A binder for this site on HisH, a subunit of bacterial imidazole glycerol phosphate synthase, faces a mixed chemical problem: nonpolar side chains on β-strands lie beside charged and amide groups on loops and a helix. Covering such a surface means displacing water without leaving polar groups unpaired.

Target: MITILDYGMGNIRSVEKALESLGAACQVRSDLAGCDRLIIPGVGAFGAAMERVGPLAGEIRAFAATGAPVLGICLGQQLLFDSSEELGEHQGLGLIPGRVRYFPPDMGLKVPHMGWSPITICRQDGIGRNVKDGEQAYFVHSLYTDCADKNDVAAVANYGIPFAAMVQRENIYGAQFHPEKSGDVGMRILRSFLEC

Starting nanobody: EVQLVESGGGLVQPGGSLRLSCAASGFEFDFFPMSWVRQAPGKGLEWVAVISASESTTDYVDSVKGRFTISRDNAKKSLYLQMNSLRAEDTAVYYCARAPGFKPKENVNTSVRGQGTLVTVSS

Folding the sequences together gives this model.
Amino acid sequence: MITILDYGMGNIRSVEKALESLGAACQVRSDLAGCDRLIIPGVGAFGAAMERVGPLAGEIRAFAATGAPVLGICLGQQLLFDSSEELGEHQGLGLIPGRVRYFPPDMGLKVPHMGWSPITICRQDGIGRNVKDGEQAYFVHSLYTDCADKNDVAAVANYGIPFAAMVQRENIYGAQFHPEKSGDVGMRILRSFLEC
Amino acid sequence: EVQLVESGGGLVQPGGSLRLSCAASGFEFDFFPMSWVRQAPGKGLEWVAVISASESTTDYVDSVKGRFTISRDNAKKSLYLQMNSLRAEDTAVYYCARAPGFKPKENVNTSVRGQGTLVTVSS
């Protein structure tokens, strides 16, 4: 059973519809009961999300430690990391070493990064395995995940700087973009996650 | 746009050494695992070595272990192969390649590689 975690922040409906269109049995829950695969969606501020997720953080870490697949989407990717500088300093789930950082202020580009941008796949042994370099995904984010270990970067995109469009560490996966809003590219990524 | 340009090949006697270099451009080199693959005359591609994006992990085909060393300089966007104790069977065109991952078997079928540099080991 795939669990889409409902902690009060995120577009759960779009993710649920995407999984159902792939023929997957999924449930929306505020706990991990009966969970075989976990999706952590999210939009909004990191600190607010961690306040809501915090009571479950120990259970999420224990679930991840079993080797069961975890996918963080957008804010959910960011929560996987050690910490974020968004509106202060906030501790995350600590599943992937690294930090969430603001884009540099003087790039000459609008923040948030919003729209369709090409991605280049760095790891063909994970959920990006059926995506070709240069295929586009839909982004909306003001911060990015700065992996302490560049081996954890599964796809790269550029918006003033190169950043981790997707991350992968063992059974822990993330996408900074919204696969549920990224057309066929996003659906192939979700399908690959279902097959982990 | 994506380019990998190999250099440093040549003719060398058995037991000799060569250092291959590869200059990368047109992509975010620092984020990609990189590999060397080779093609001996009349044969298919053989994976030789791989190095992770962080440089923390390297691996080699058994026939070159202890003789070849892969390295990279992310600041210079460059990949290297130090080849020592060369043998006649090391004669091949050597290609710098973007690796799909860290597992040796998966590195042979990369779609992004350079034009190659010829290494001939002959007395």

Numbering is sequential along each chain, with no antibody scheme. All structures and outcomes here were computed from models of the interface, and none was measured. Each nanobody mutant was made from, and compared with, the best design so far, the incumbent.

## Mutant 1: F31→L

F31→L was predicted to impair binding severely. In CDR1, F31 had rested against the target's V153, V156 and P162, whereas the leucine mutant could not be placed reliably. Leucine is also hydrophobic, so this patch may need the breadth of an aromatic ring.

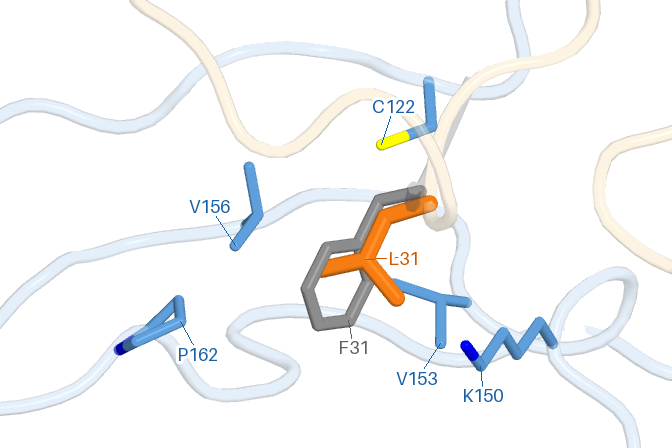
F31→L near target V153, V156 and P162, with the old side chain gray, the new one orange and target residues blue. Only one of the repeated predictions is pictured each time, with dashes for its possible hydrogen bonds; some don't hold up in repeat predictions, and the text doesn't count them.

## Mutant 2: F31→Y + S54→D

F31→Y + S54→D scored below the incumbent. S54 in CDR2 had hydrogen-bonded to target D149 and N151, and the mutant's binding geometry was uncertain. Aspartate might repel D149, or tyrosine's hydroxyl might suit the nonpolar patch poorly, but the two effects could not be separated.

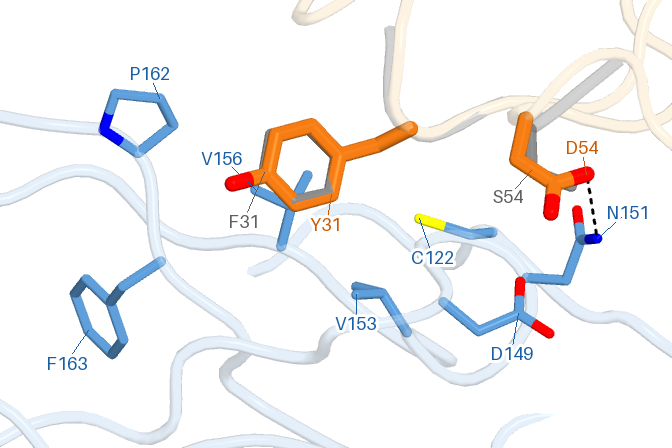
F31→Y + S54→D with target D149, N151, V153, V156 and P162.

## Mutant 3: A53→P + R98→Y

A53→P + R98→Y was computed to be strongly unfavorable. A53 had touched target K150 and hydrogen-bonded through its backbone to target N151, while R98 in CDR3 had formed a salt bridge with target D133. No dependable complex emerged. Proline constrains the backbone and tyrosine lacks the charge, so either could have been responsible.

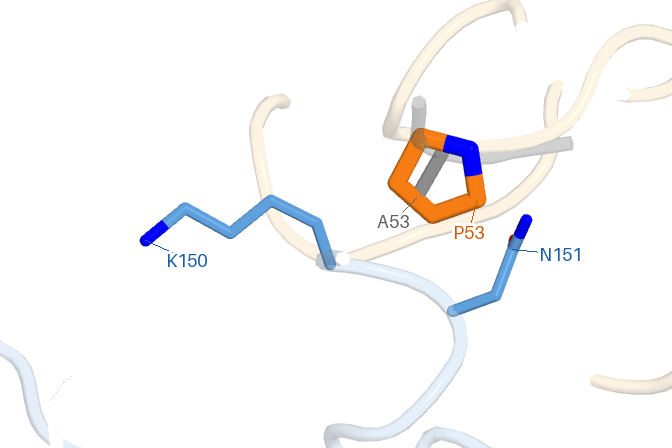
A53→P beside target K150 and N151.

## Mutant 4: E28→P

E28→P was predicted to improve binding and was carried forward. Both residues lay against target V156 and P162, and the binder's F31 gained contact with target K150. Proline probably suited these nonpolar neighbors better than a carboxylate did, and it may also have steadied CDR1.

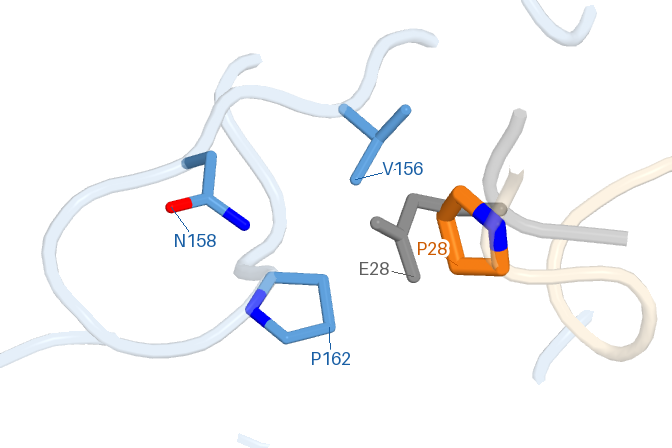
E28→P near target V156, N158 and P162.

## Mutant 5: K103→R

K103→R scored about level with the incumbent and was not kept. This CDR3 lysine had touched target D125, while arginine found no consistent partner, suggesting that the contact contributed little.

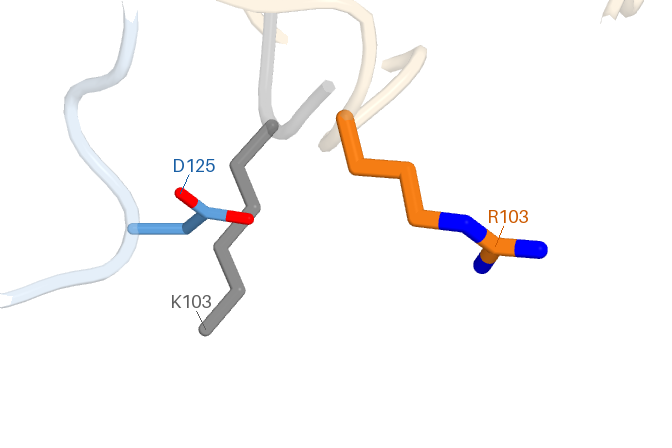
K103→R with target D125.

## Mutant 6: R98→D

With R98→D, the design scored far below the incumbent. An acid replaced the arginine that had paired with target D133, and the model gave no trustworthy placement. Trading a salt bridge for charge repulsion is the likely explanation.

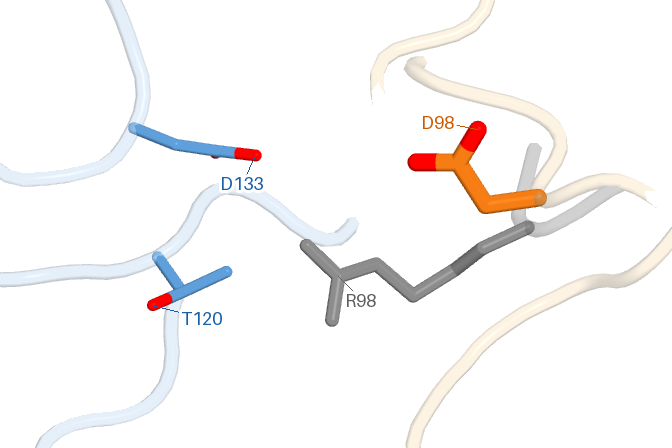
R98→D laid onto the earlier design's pose, near target T120 and D133.

## Mutant 7: P28→M + F31→V

P28→M + F31→V was predicted to impair binding greatly. The original residues had shared target V156 and P162, with F31 also reaching target K150, V153 and F163. How the mutant would sit was unclear. Valine was probably too short to replace the ring, though methionine may have added to the cost.

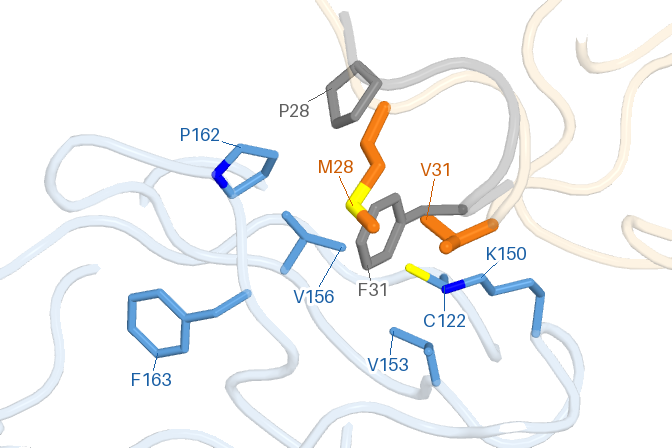
P28→M + F31→V near target V153, V156, P162 and F163.

## Mutant 8: A99→T + N107→S

A99→T + N107→S was computed to be favorable, making this mutant the incumbent. In CDR3, position 99 only grazed target C122 before and after, and position 107 had no lasting contact in either form. The contacts did not explain the gain, and neither mutation can be credited alone.

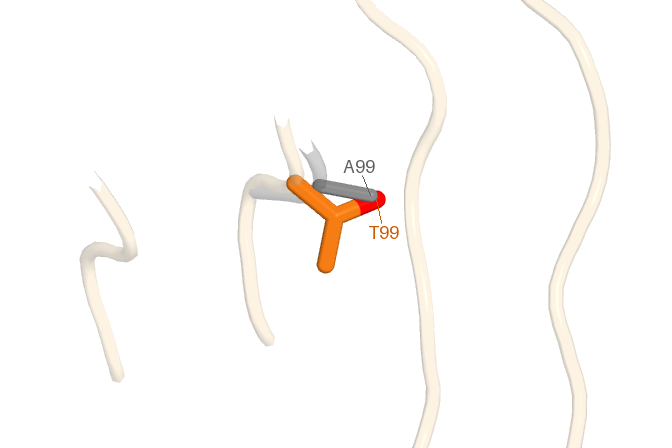
A99→T, with no target residue close enough to draw.

## Mutant 9: P100→L + T110→S

P100→L + T110→S scored far below the incumbent. Leucine preserved proline's packing against target I121 and Q124 and its backbone hydrogen bond with Q124, while binder position 110 remained without a steady partner. Elsewhere, hydrogen bonds disappeared between binder S52 and target N151, and between the backbones of binder G101 and target C122. A change in CDR3 shape may therefore have disturbed the wider interface.

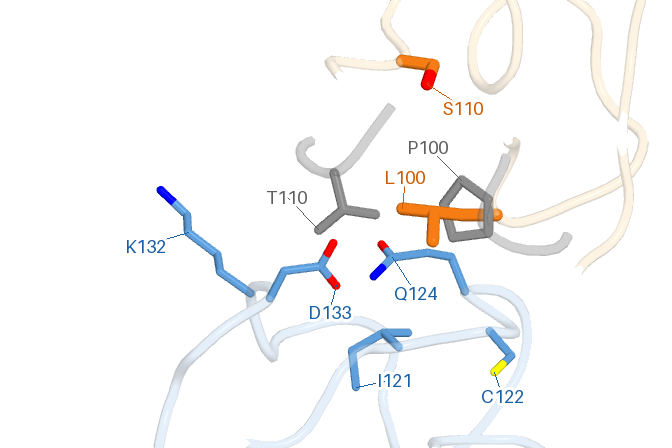
P100→L + T110→S with target I121, C122, Q124 and D133.

## Mutant 10: F31→V

On its own, F31→V was computed to be highly unfavorable. The ring had spanned target K150, V153, V156 and P162, and without it no convincing arrangement was found. As with leucine, a smaller aliphatic group apparently could not cover the patch.

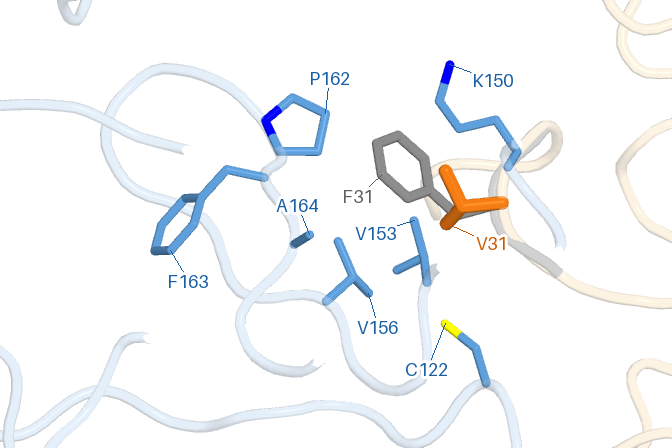
F31→V laid onto the earlier design's pose, near target K150, V153, V156 and P162.

## Mutant 11: P33→Y

P33→Y left predicted binding essentially unchanged, so the incumbent stayed. This CDR1 proline had only brushed target C122, whereas tyrosine lay against target R123. Aromatic rings often pair well with arginine, but here the added contact brought no clear benefit.

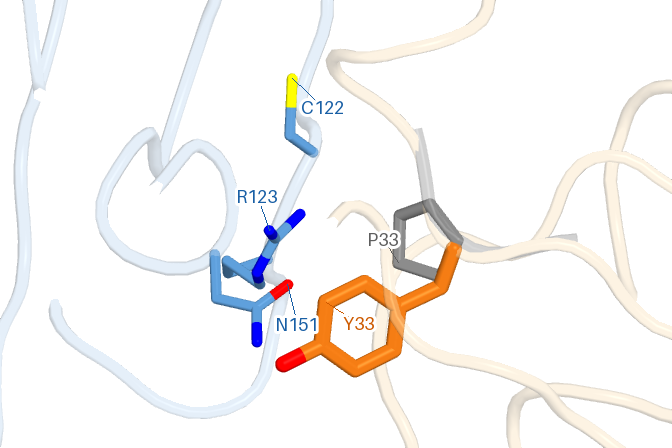
P33→Y near target C122, R123 and N151.

## Mutant 12: P100→V + T110→R

P100→V + T110→R was predicted to impair binding. Valine kept the backbone bond to target Q124 but touched target C122 in place of I121. On the target, arginine contacted I121, hydrogen-bonded to Q124 and the V131 backbone, and formed a salt bridge with D133. Meanwhile, binder G101 lost its backbone bond to target C122. The new polar contacts may not have repaid the costs of shedding water and altering the loop.

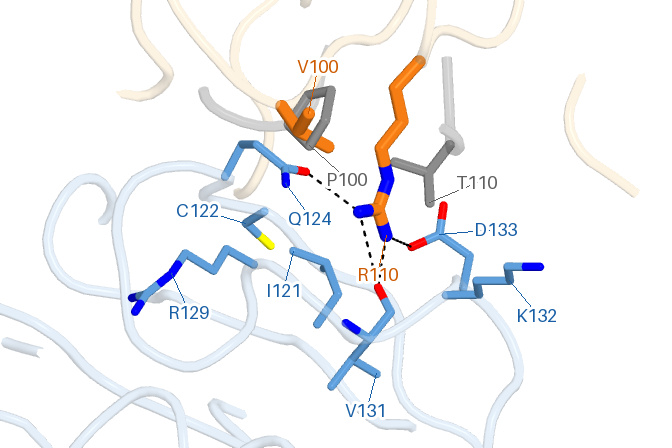
P100→V + T110→R with target I121, C122, Q124, V131 and D133.

## Mutant 13: D30→Y + P100→L

D30→Y + P100→L scored far below the incumbent. Tyrosine removed the charge that had paired with target K150, and leucine again replaced the proline beside target I121 and Q124. The modelled complex was too uncertain to interpret. Leucine's presence in another poor mutant made it suspect, but it was never tested alone.

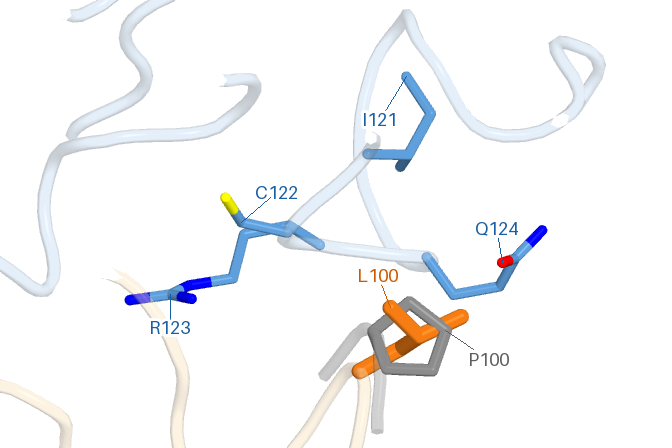
P100→L near target I121, C122, R123 and Q124.

## Mutant 14: P33→Y + P100→K

P33→Y + P100→K was predicted to improve binding, and both mutations were kept. Lysine ran along target I121 through Q124, retained the backbone bond to Q124 and formed a salt bridge with target D133. Tyrosine both touched and hydrogen-bonded to target R123, and binder E106 gained contact with target Q124.

Binder D30 lost its salt bridge to target K150, and binder G101 its bond to target C122, so neither link appeared essential. Since P33→Y alone had been neutral, the gain probably required lysine, whose slender chain can pack while delivering a charge. It may have needed the tyrosine too.

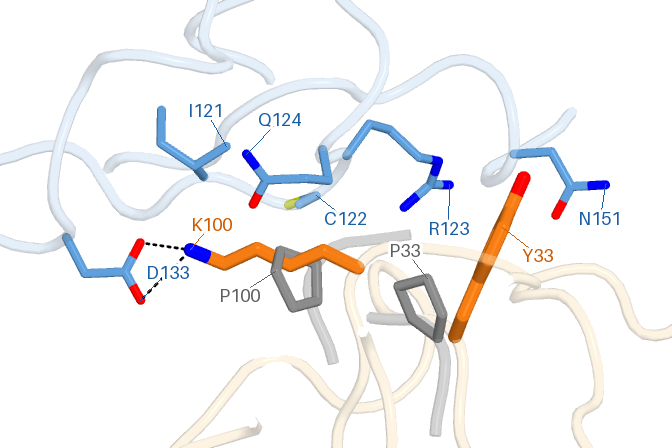
P33→Y + P100→K with target I121, C122, R123, Q124 and D133.

## Mutant 15: Y33→F + S56→T

Y33→F + S56→T was computed to be roughly neutral and was not adopted. Phenylalanine lost the hydrogen bond to target R123 but stayed against it and also touched target N151. Threonine preserved serine's hydrogen bond to N151. The tyrosine hydroxyl thus seemed dispensable, unless the other changes offset its loss.

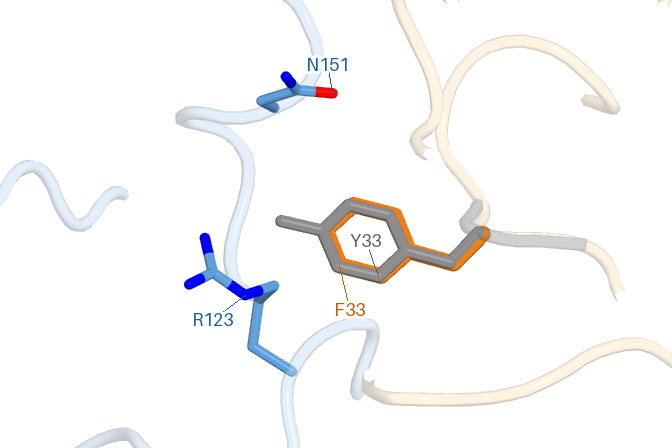
Y33→F beside target R123 and N151.

## What the predictions favored

The best design was mutant 14, which scored far above the start and carried E28→P + P33→Y + A99→T + P100→K + N107→S.

Final sequence: EVQLVESGGGLVQPGGSLRLSCAASGFPFDFFYMSWVRQAPGKGLEWVAVISASESTTDYVDSVKGRFTISRDNAKKSLYLQMNSLRAEDTAVYYCARTKGFKPKESVNTSVRGQGTLVTVSS

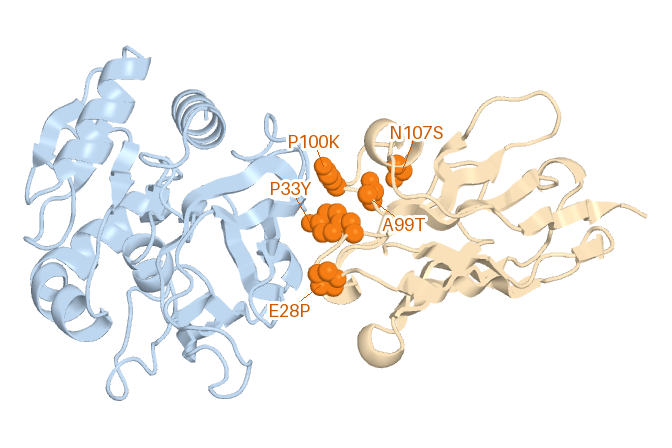
The final complex, with the target pale blue, the binder pale orange and side chains that differ from the start as orange spheres.

In CDR1, the predictions favored phenylalanine at 31 and proline at 28 over the target's V156 and P162 patch, and accepted tyrosine or phenylalanine at 33 against target R123. In CDR2, the small residues A53, S54 and S56 supplied hydrogen bonds to target N151. In CDR3, they favored arginine at 98 and lysine at 100 facing target D133, with the backbone at 100 bonded to target Q124. Binder T99 and S107 helped as a pair, for no evident reason.

The clearest changes to avoid were smaller aliphatic residues at 31 and an acid at 98. Leucine or valine at 100, proline at 53 and aspartate at 54 also looked unfavorable, though each was seen only alongside another mutation.